Designing a minibinder against a YlbF family regulator

How does a small protein grip a surface where greasy and polar side chains lie side by side? The hydrophobic groups favor burial, while the amides and charges need new partners for the water they give up. That was the problem posed by a largely helical site on a YlbF family regulator from Eubacteriales. All structures and binding effects here were model predictions, and experiments might show something different.

Target sequence: MNNEAIKQKTNELAELLRNSDEHRIYLDAKTRAYGNESTRRLLDEYRILQTRVQAGTLAGADCREEMTKLQKMGELLQLDFAASEYLFAQYALNNVLGDIYRQLAAAVDADLSILED

Starting binder, 73 residues: SEEELEKIIEAFKKFHRKARILRRAVEENVEERIKEEGEEKAGKIKFAGKIIFSQWKGNLIIELLKDIEKILN

The two are predicted to dock like this:
Amino acid sequence: MNNEAIKQKTNELAELLRNSDEHRIYLDAKTRAYGNESTRRLLDEYRILQTRVQAGTLAGADCREEMTKLQKMGELLQLDFAASEYLFAQYALNNVLGDIYRQLAAAVDADLSILED
Amino acid sequence: SEEELEKIIEAFKKFHRKARILRRAVEENVEERIKEEGEEKAGKIKFAGKIIFSQWKGNLIIELLKDIEKILN
Repeated sequence: MNNEAIKQKTNELAELLRNSDEHRIYLDAKTRAYGNESTRRLLDEYRILQTRVQAGTLAGADCREEMTKLQKMGELLQLDFAASEYLFAQYALNNVLGDIYRQLAAAVDADLSILED
Repeated sequence: SEEELEKIIEAFKKFHRKARILRRAVEENVEERIKEEGEEKAGKIKFAGKIIFSQWKGNLIIELLKDIEKILN
């Protein structure tokens, strides 16, 4: 395996992401949202509940009630302009990351399937 | 090495398993809320669900990248 070539391409990809419009928009939106005290508190509460529901769901716990609360908090946050701007920018950036992941996963699965099956 | 490759495959499989579980949980909750609150609110409910899963997917990707980094040094 040529690790040096892989590392070089990985660094190039990271640089493209660092300089992407999605990353810049996300950073700007985060700064504006977290600069407002009331918005920051709502986002912090949302993040805490989100983390708890994620962990509980993966552990097999019944988190339906907590999930509904989390969704309603998300809807409330979307009424706050700065929070909505931040959450949408984060969503857009995460989609870029998800697309990159999908391409890498497909390539790895295909190669590994041929070699390991 | 073959041991490193095997660990990387396991990390990817773990990610996919967790992503499926979390996506299903969000989708089921979205479906239940739409039935309860009505189709006129469906767009808002679906979008809130997309935001939640997007952040969970991001968390899982970060976990995966940390696992791979540890395997490779």

The binder met the site with two helices. Its first laid F12 and F15 against target Y101, and L22 against target L58. Its second placed W56 among target Q50, V53, Q54 and M67, while its S54, Q55 and N59 supplied hydrogen bonds. Each candidate made one replacement in the incumbent, the best binder up to that point, and was compared with it.

1. L64A, in helix 2, left computed binding about the same. Leucine had rested against target Y101, and alanine still reached that ring, while binder F12 gained a contact with target V108. The longer side chain seemed dispensable, but the starting design remained the incumbent.

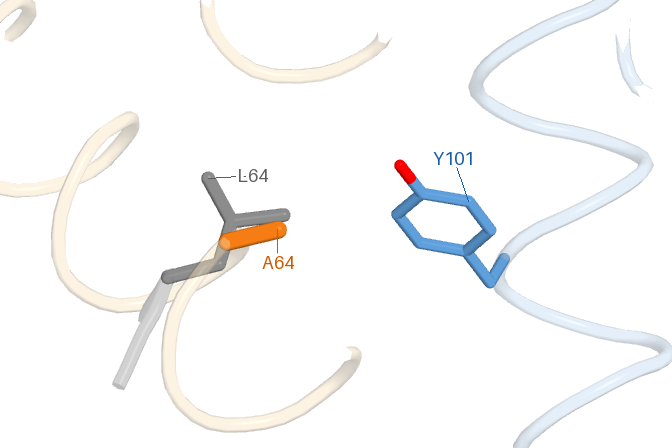
L64A beside target Y101, with the old side chain in gray, the new one in orange and target residues in blue. These views use one predicted model apiece and draw its polar contacts as dashes; the text goes by what most predictions agree on, which may be fewer bonds.

2. K44F, in helix 2, was predicted to strengthen binding. Lysine had lain against target E75 without forming a salt bridge. Phenylalanine kept that contact, extended to target Q78 and L79, and made a backbone hydrogen bond to Q78. Binder A48 also engaged target E75 and Q78. The broad ring probably covered the leucine and the carbon stems of its polar neighbors better than a flexible, charged chain could. This candidate became the incumbent.

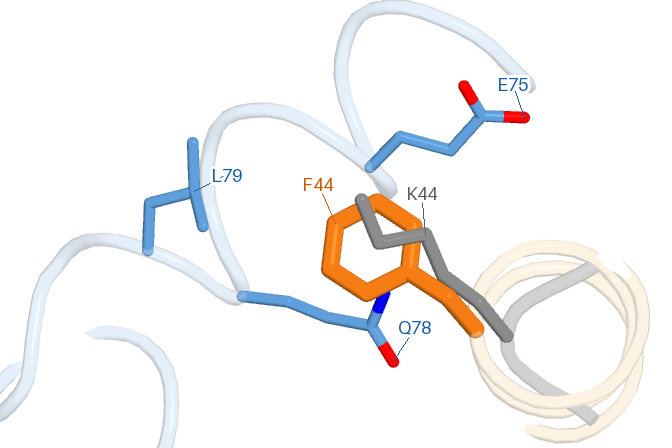
K44F with target E75, Q78 and L79.

3. With R20K, in helix 1, the modelled interaction held steady. Arginine had touched target I114, whereas lysine kept the positive charge but found no lasting partner. That contact apparently contributed little, and the incumbent kept R20.

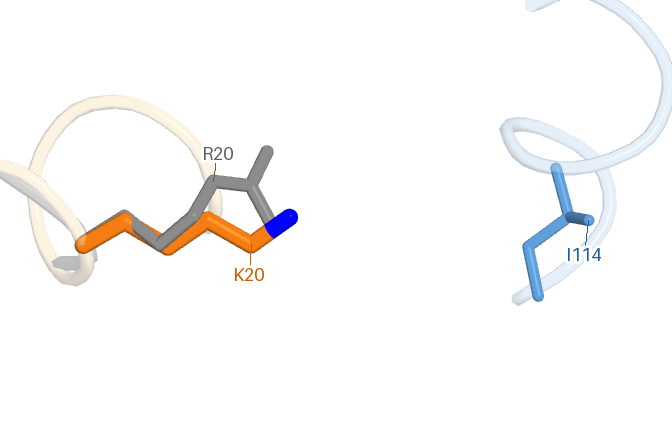
R20K near target I114.

4. E37L, in helix 1, made no appreciable difference to computed binding. Glutamate had no stable contact, and leucine only grazed target E75, probably burying too little surface to matter. Although binder I52 gained a backbone hydrogen bond to target Q50, the replacement was not kept.

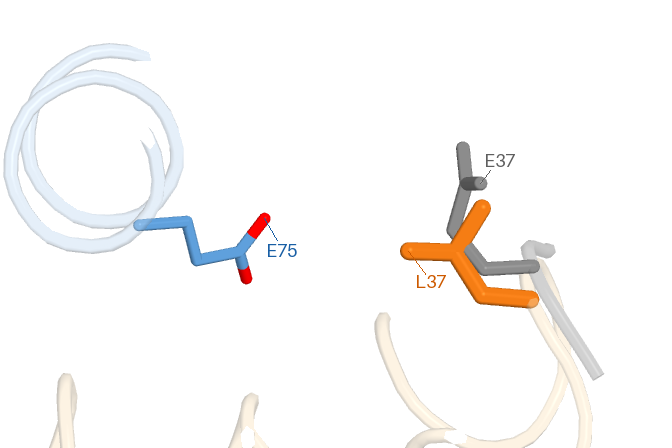
E37L beside target E75.

5. With G49V, in helix 2, the modelled interface deteriorated sharply. Glycine had just brushed target Q71, and valine pressed against it. Binder R33 and K50 gained contacts, but binder F44 lost both its packing and its backbone hydrogen bond with target Q78. A likely explanation was that the branched side chain crowded a place where the helices approached closely, disturbing the fit nearby. The incumbent kept glycine.

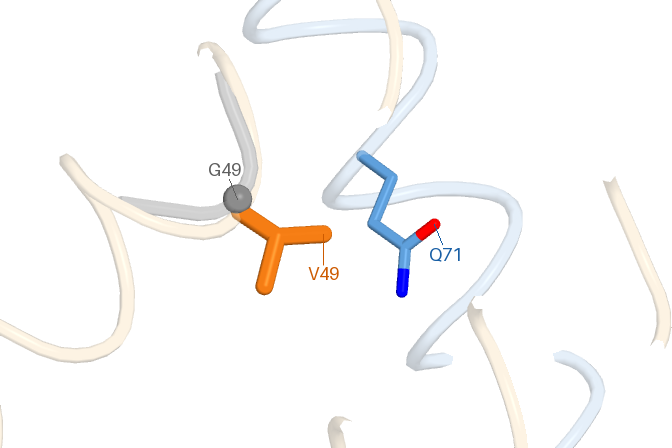
G49V beside target Q71.

6. I62V, in helix 2, left the modelled interface about as good as before. Neither side chain held a contact with the target, so removing one carbon presumably changed little that the target could sense. The incumbent stood.

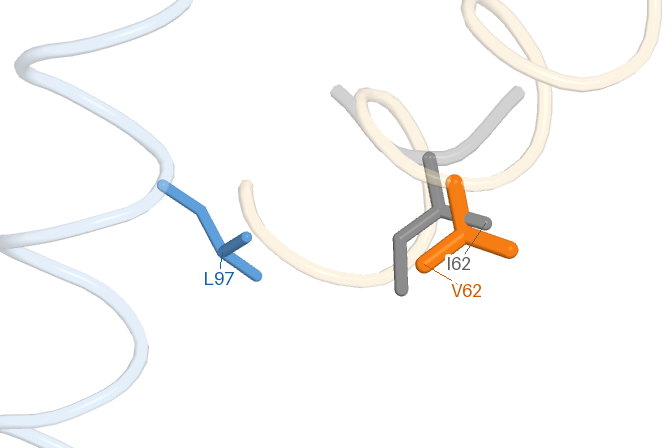
I62V with target L97.

7. For L65W, in helix 2, computed binding stayed level. Leucine had skimmed target L104, while the larger tryptophan settled against target T10. Binder F12 gained target A110, but binder H16 lost its packing against target Y101. The extra bulk seemed to trade one contact for another, and it was not carried forward.

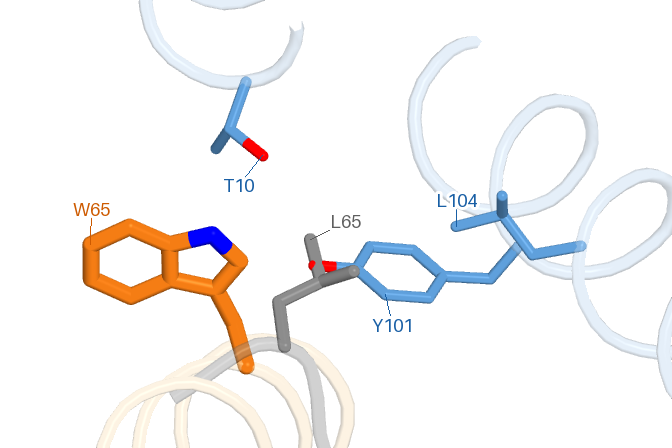
L65W with target T10, Y101 and L104.

8. E27A, in helix 1, was predicted to have little effect on binding. Neither residue engaged the target consistently, suggesting that this charge was unimportant to the interface. Binder A48 lost its backbone hydrogen bond to target Q78 at no evident cost. E27 stayed.

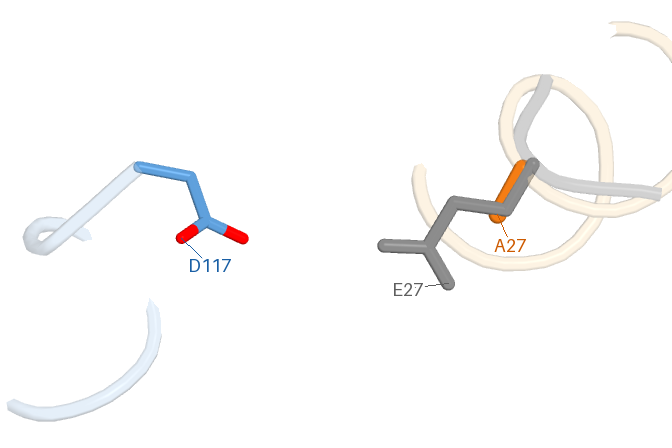
E27A with target D117.

9. F12Y, in helix 1, left the modelled interaction about equally strong. Phenylalanine had nestled among target Y101, L104, A105 and V108. Tyrosine met target A110 instead, and binder F15 and H16 lost their contacts with target Y101. The added hydroxyl may have suited that hydrophobic patch poorly, but the contacts did not explain why so much rearrangement cost so little. The incumbent kept F12.

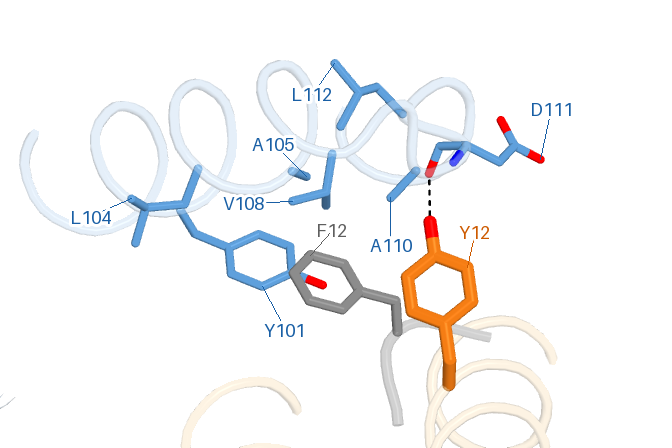
F12Y with target residues including Y101, L104, A105, V108 and A110.

10. After I45V, in helix 2, computed binding hardly moved. Both residues made a backbone hydrogen bond to target Q71, which evidently did not need isoleucine's extra carbon. Contacts made by binder H16, A48 and L72 dropped away without a clear penalty, and the candidate was set aside.

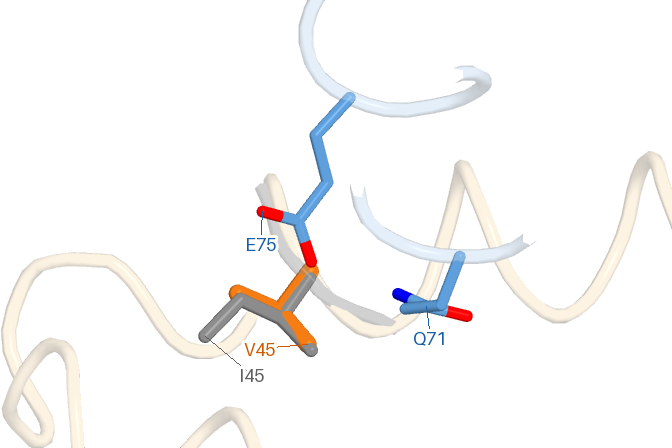
I45V with target Q71 and E75.

11. With G58A, in helix 2, the modelled interface improved. Glycine had scarcely reached target N94, whereas alanine's methyl group sat against it. Binder Q55 gained a hydrogen bond to that same asparagine, binder F47 met target Y91, and a backbone hydrogen bond formed between binder I52 and target Q50 as the one between binder A48 and target Q78 disappeared. Alanine plausibly filled a small gap and steadied the helix, which glycine tends to loosen. A58 joined F44 in the incumbent.

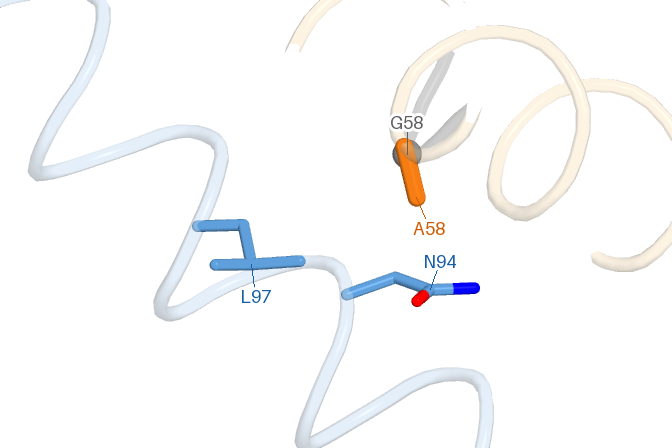
G58A with target N94 and L97.

12. R33S, in helix 1, produced no real change in computed binding. Arginine had lain along target Q71 and K72 and formed a salt bridge with target E75, while serine only brushed Q71. Because arginine also sat near the positive charge of target K72, lost attraction may have been offset by relieved repulsion, though neighboring contacts shifted too. R33 was retained.

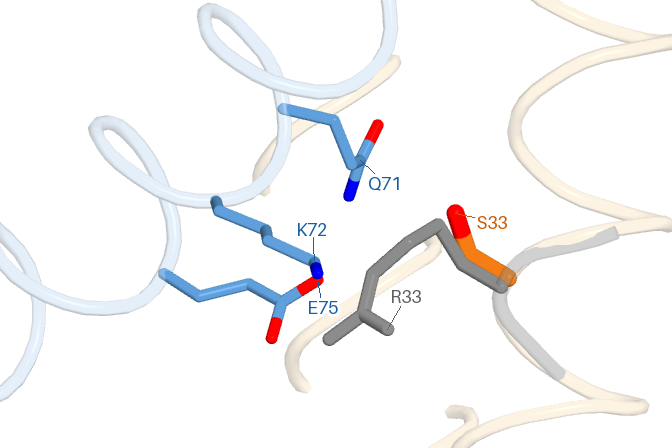
R33S with target Q71, K72 and E75.

13. R20K, tried on the updated incumbent, again left the modelled interaction essentially unchanged. This time neither arginine nor lysine had a lasting target partner, consistent with a position at the margin of the interface. Arginine stayed.

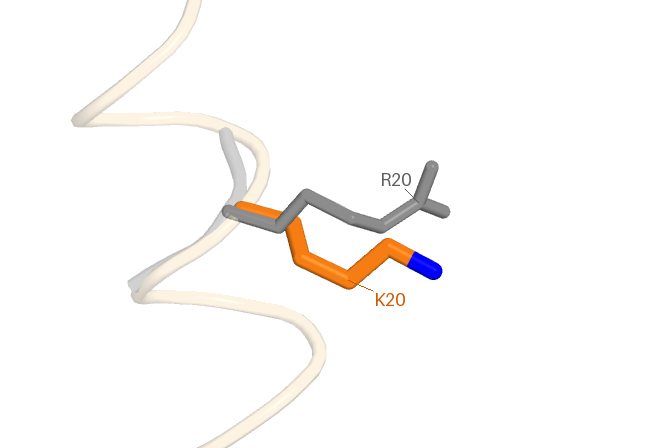
R20K, with no target residue close enough to be drawn.

14. With N29F, in helix 1, computed binding went down. Asparagine had touched target M67 and hydrogen-bonded to target T68. Phenylalanine contacted both, plus target Q71, but its ring could not make that bond. Binder R33 lost its salt bridge to target E75, and binder F44 lost contact with the same glutamate. New contacts, including hydrogen bonds from binder R33 and E37 to target Q71, apparently failed to compensate. The incumbent kept N29.

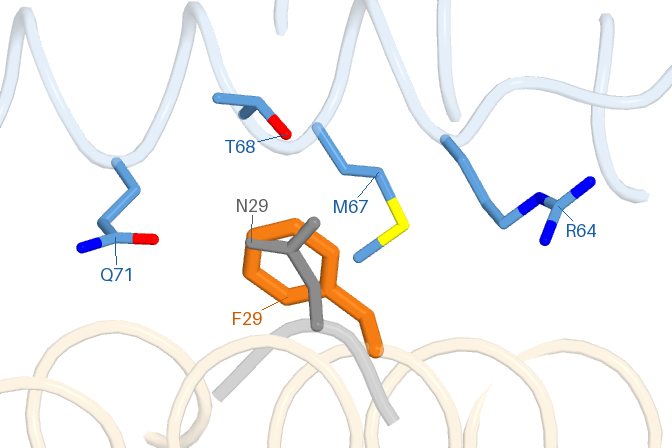
N29F with target R64, M67, T68 and Q71.

15. E4T, near the start of helix 1, made the modelled interaction stronger. Glutamate had lightly touched target N3, and threonine just as lightly touched target M1. These contacts did not explain the gain, so any benefit from removing the negative charge remained a conjecture. T4 was carried forward with F44 and A58.

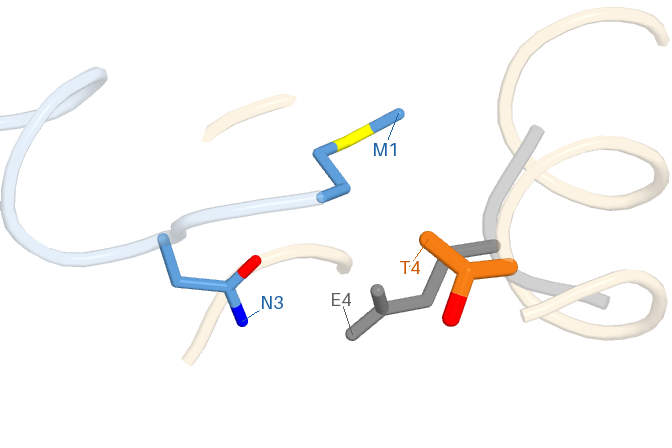
E4T with target M1 and N3.

16. A25K, in helix 1, was predicted neither to strengthen nor to weaken binding appreciably. Lysine turned alanine's glancing contacts with target T57 and M67 into fuller ones, presumably through its carbon chain, while binder F47 lost target Y91. The changes may have cancelled, and the incumbent stood.

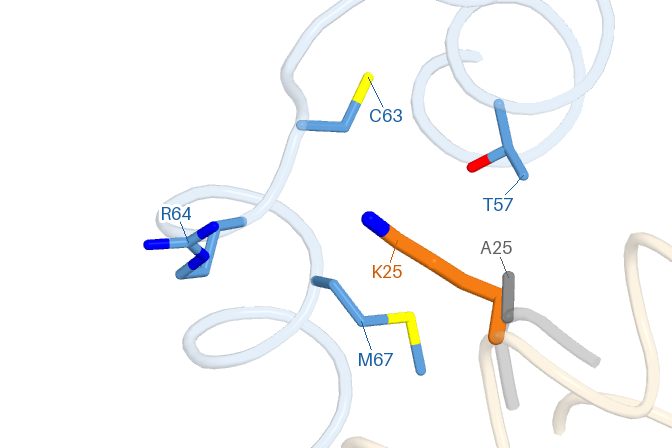
A25K with target T57, C63, R64 and M67.

17. For R20L, in helix 1, computed binding was much the same. Leucine rested against target I114, where the incumbent's arginine had no persistent contact. The hydrophobic pairing was chemically reasonable, but gaining it seemed to matter as little as losing the I114 contact had earlier. The replacement was dropped.

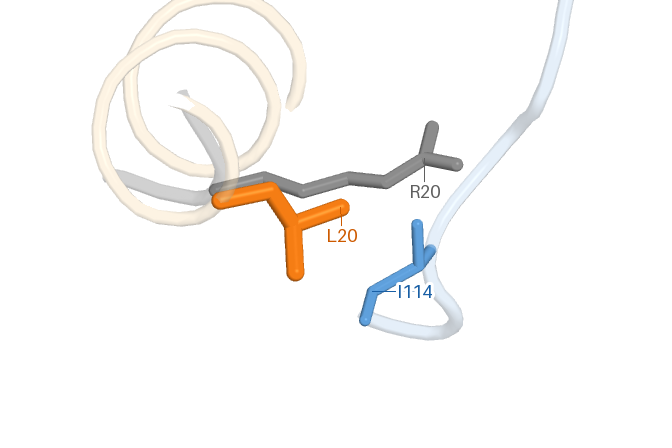
R20L beside target I114.

18. E28K, in helix 1, left the modelled interface comparable to the incumbent's. The charge was reversed, but neither residue held on to the target. Elsewhere, binder K57 formed a salt bridge with target D117 and binder H16 met target L115, while binder F47 lost target Y91. With no net benefit, E28 stayed.

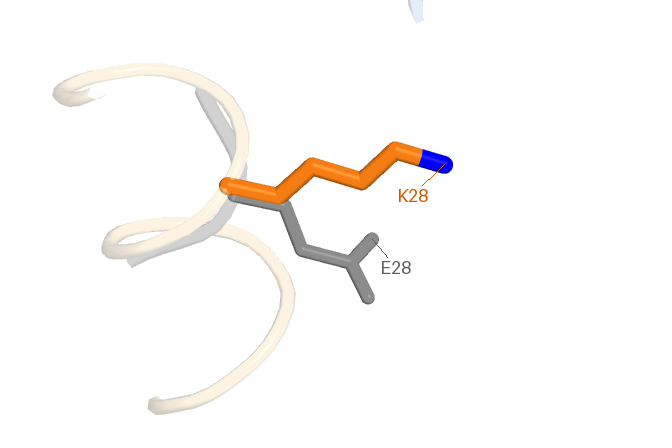
E28K, with no target residue near enough to be drawn.

The best design overall carried E4T, K44F and G58A. Its predicted binding was far stronger than that of the starting design, and its interface was modelled with confidence.

Final sequence: SEETLEKIIEAFKKFHRKARILRRAVEENVEERIKEEGEEKAGFIKFAGKIIFSQWKANLIIELLKDIEKILN

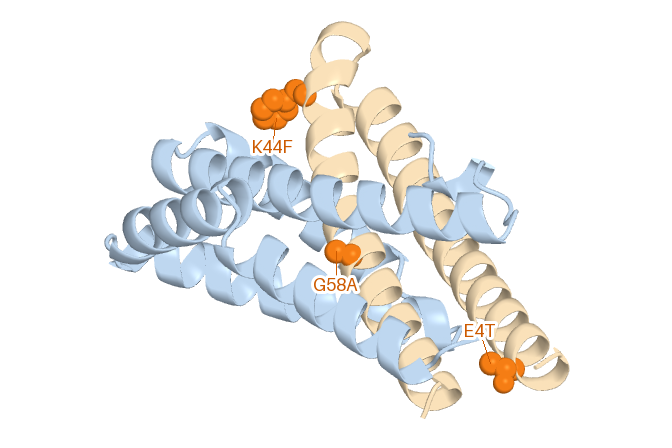
The whole final complex, with the target in pale blue, the binder in pale orange and side chains that differ from the start as orange spheres.

So what did this target want from a binder? The predictions favored hydrophobic patches interleaved with polar partners. Binder I52 and W56 covered the region around target M67 and L70, binder L22 met target T57 and L58, and binder F12, F15 and I61 gathered around target Y101. Between them, binder S54, Q55 and N59 hydrogen-bonded to the target amides of N94, Q90 and Q54. Of these binder positions only F12 was varied, and it tolerated tyrosine, so their roles were inferred from the modelled structure.

Among the binder positions tested, the predictions favored an aromatic ring at 44, against target E75, Q78 and L79, and alanine at 58, against target N94. They also preferred glycine at 49, a hydrogen-bonding asparagine at 29 and, for unclear reasons, threonine at 4. They argued against branched bulk at 49 and an aromatic ring at 29, both of which added local contact while disturbing the binder's hold on target E75 or Q78. Changes at marginal binder positions such as 20, 27, 28, 37 and 62 offered little. Added bulk seemed to pay only where it fitted the available space and left the main neighboring interactions intact.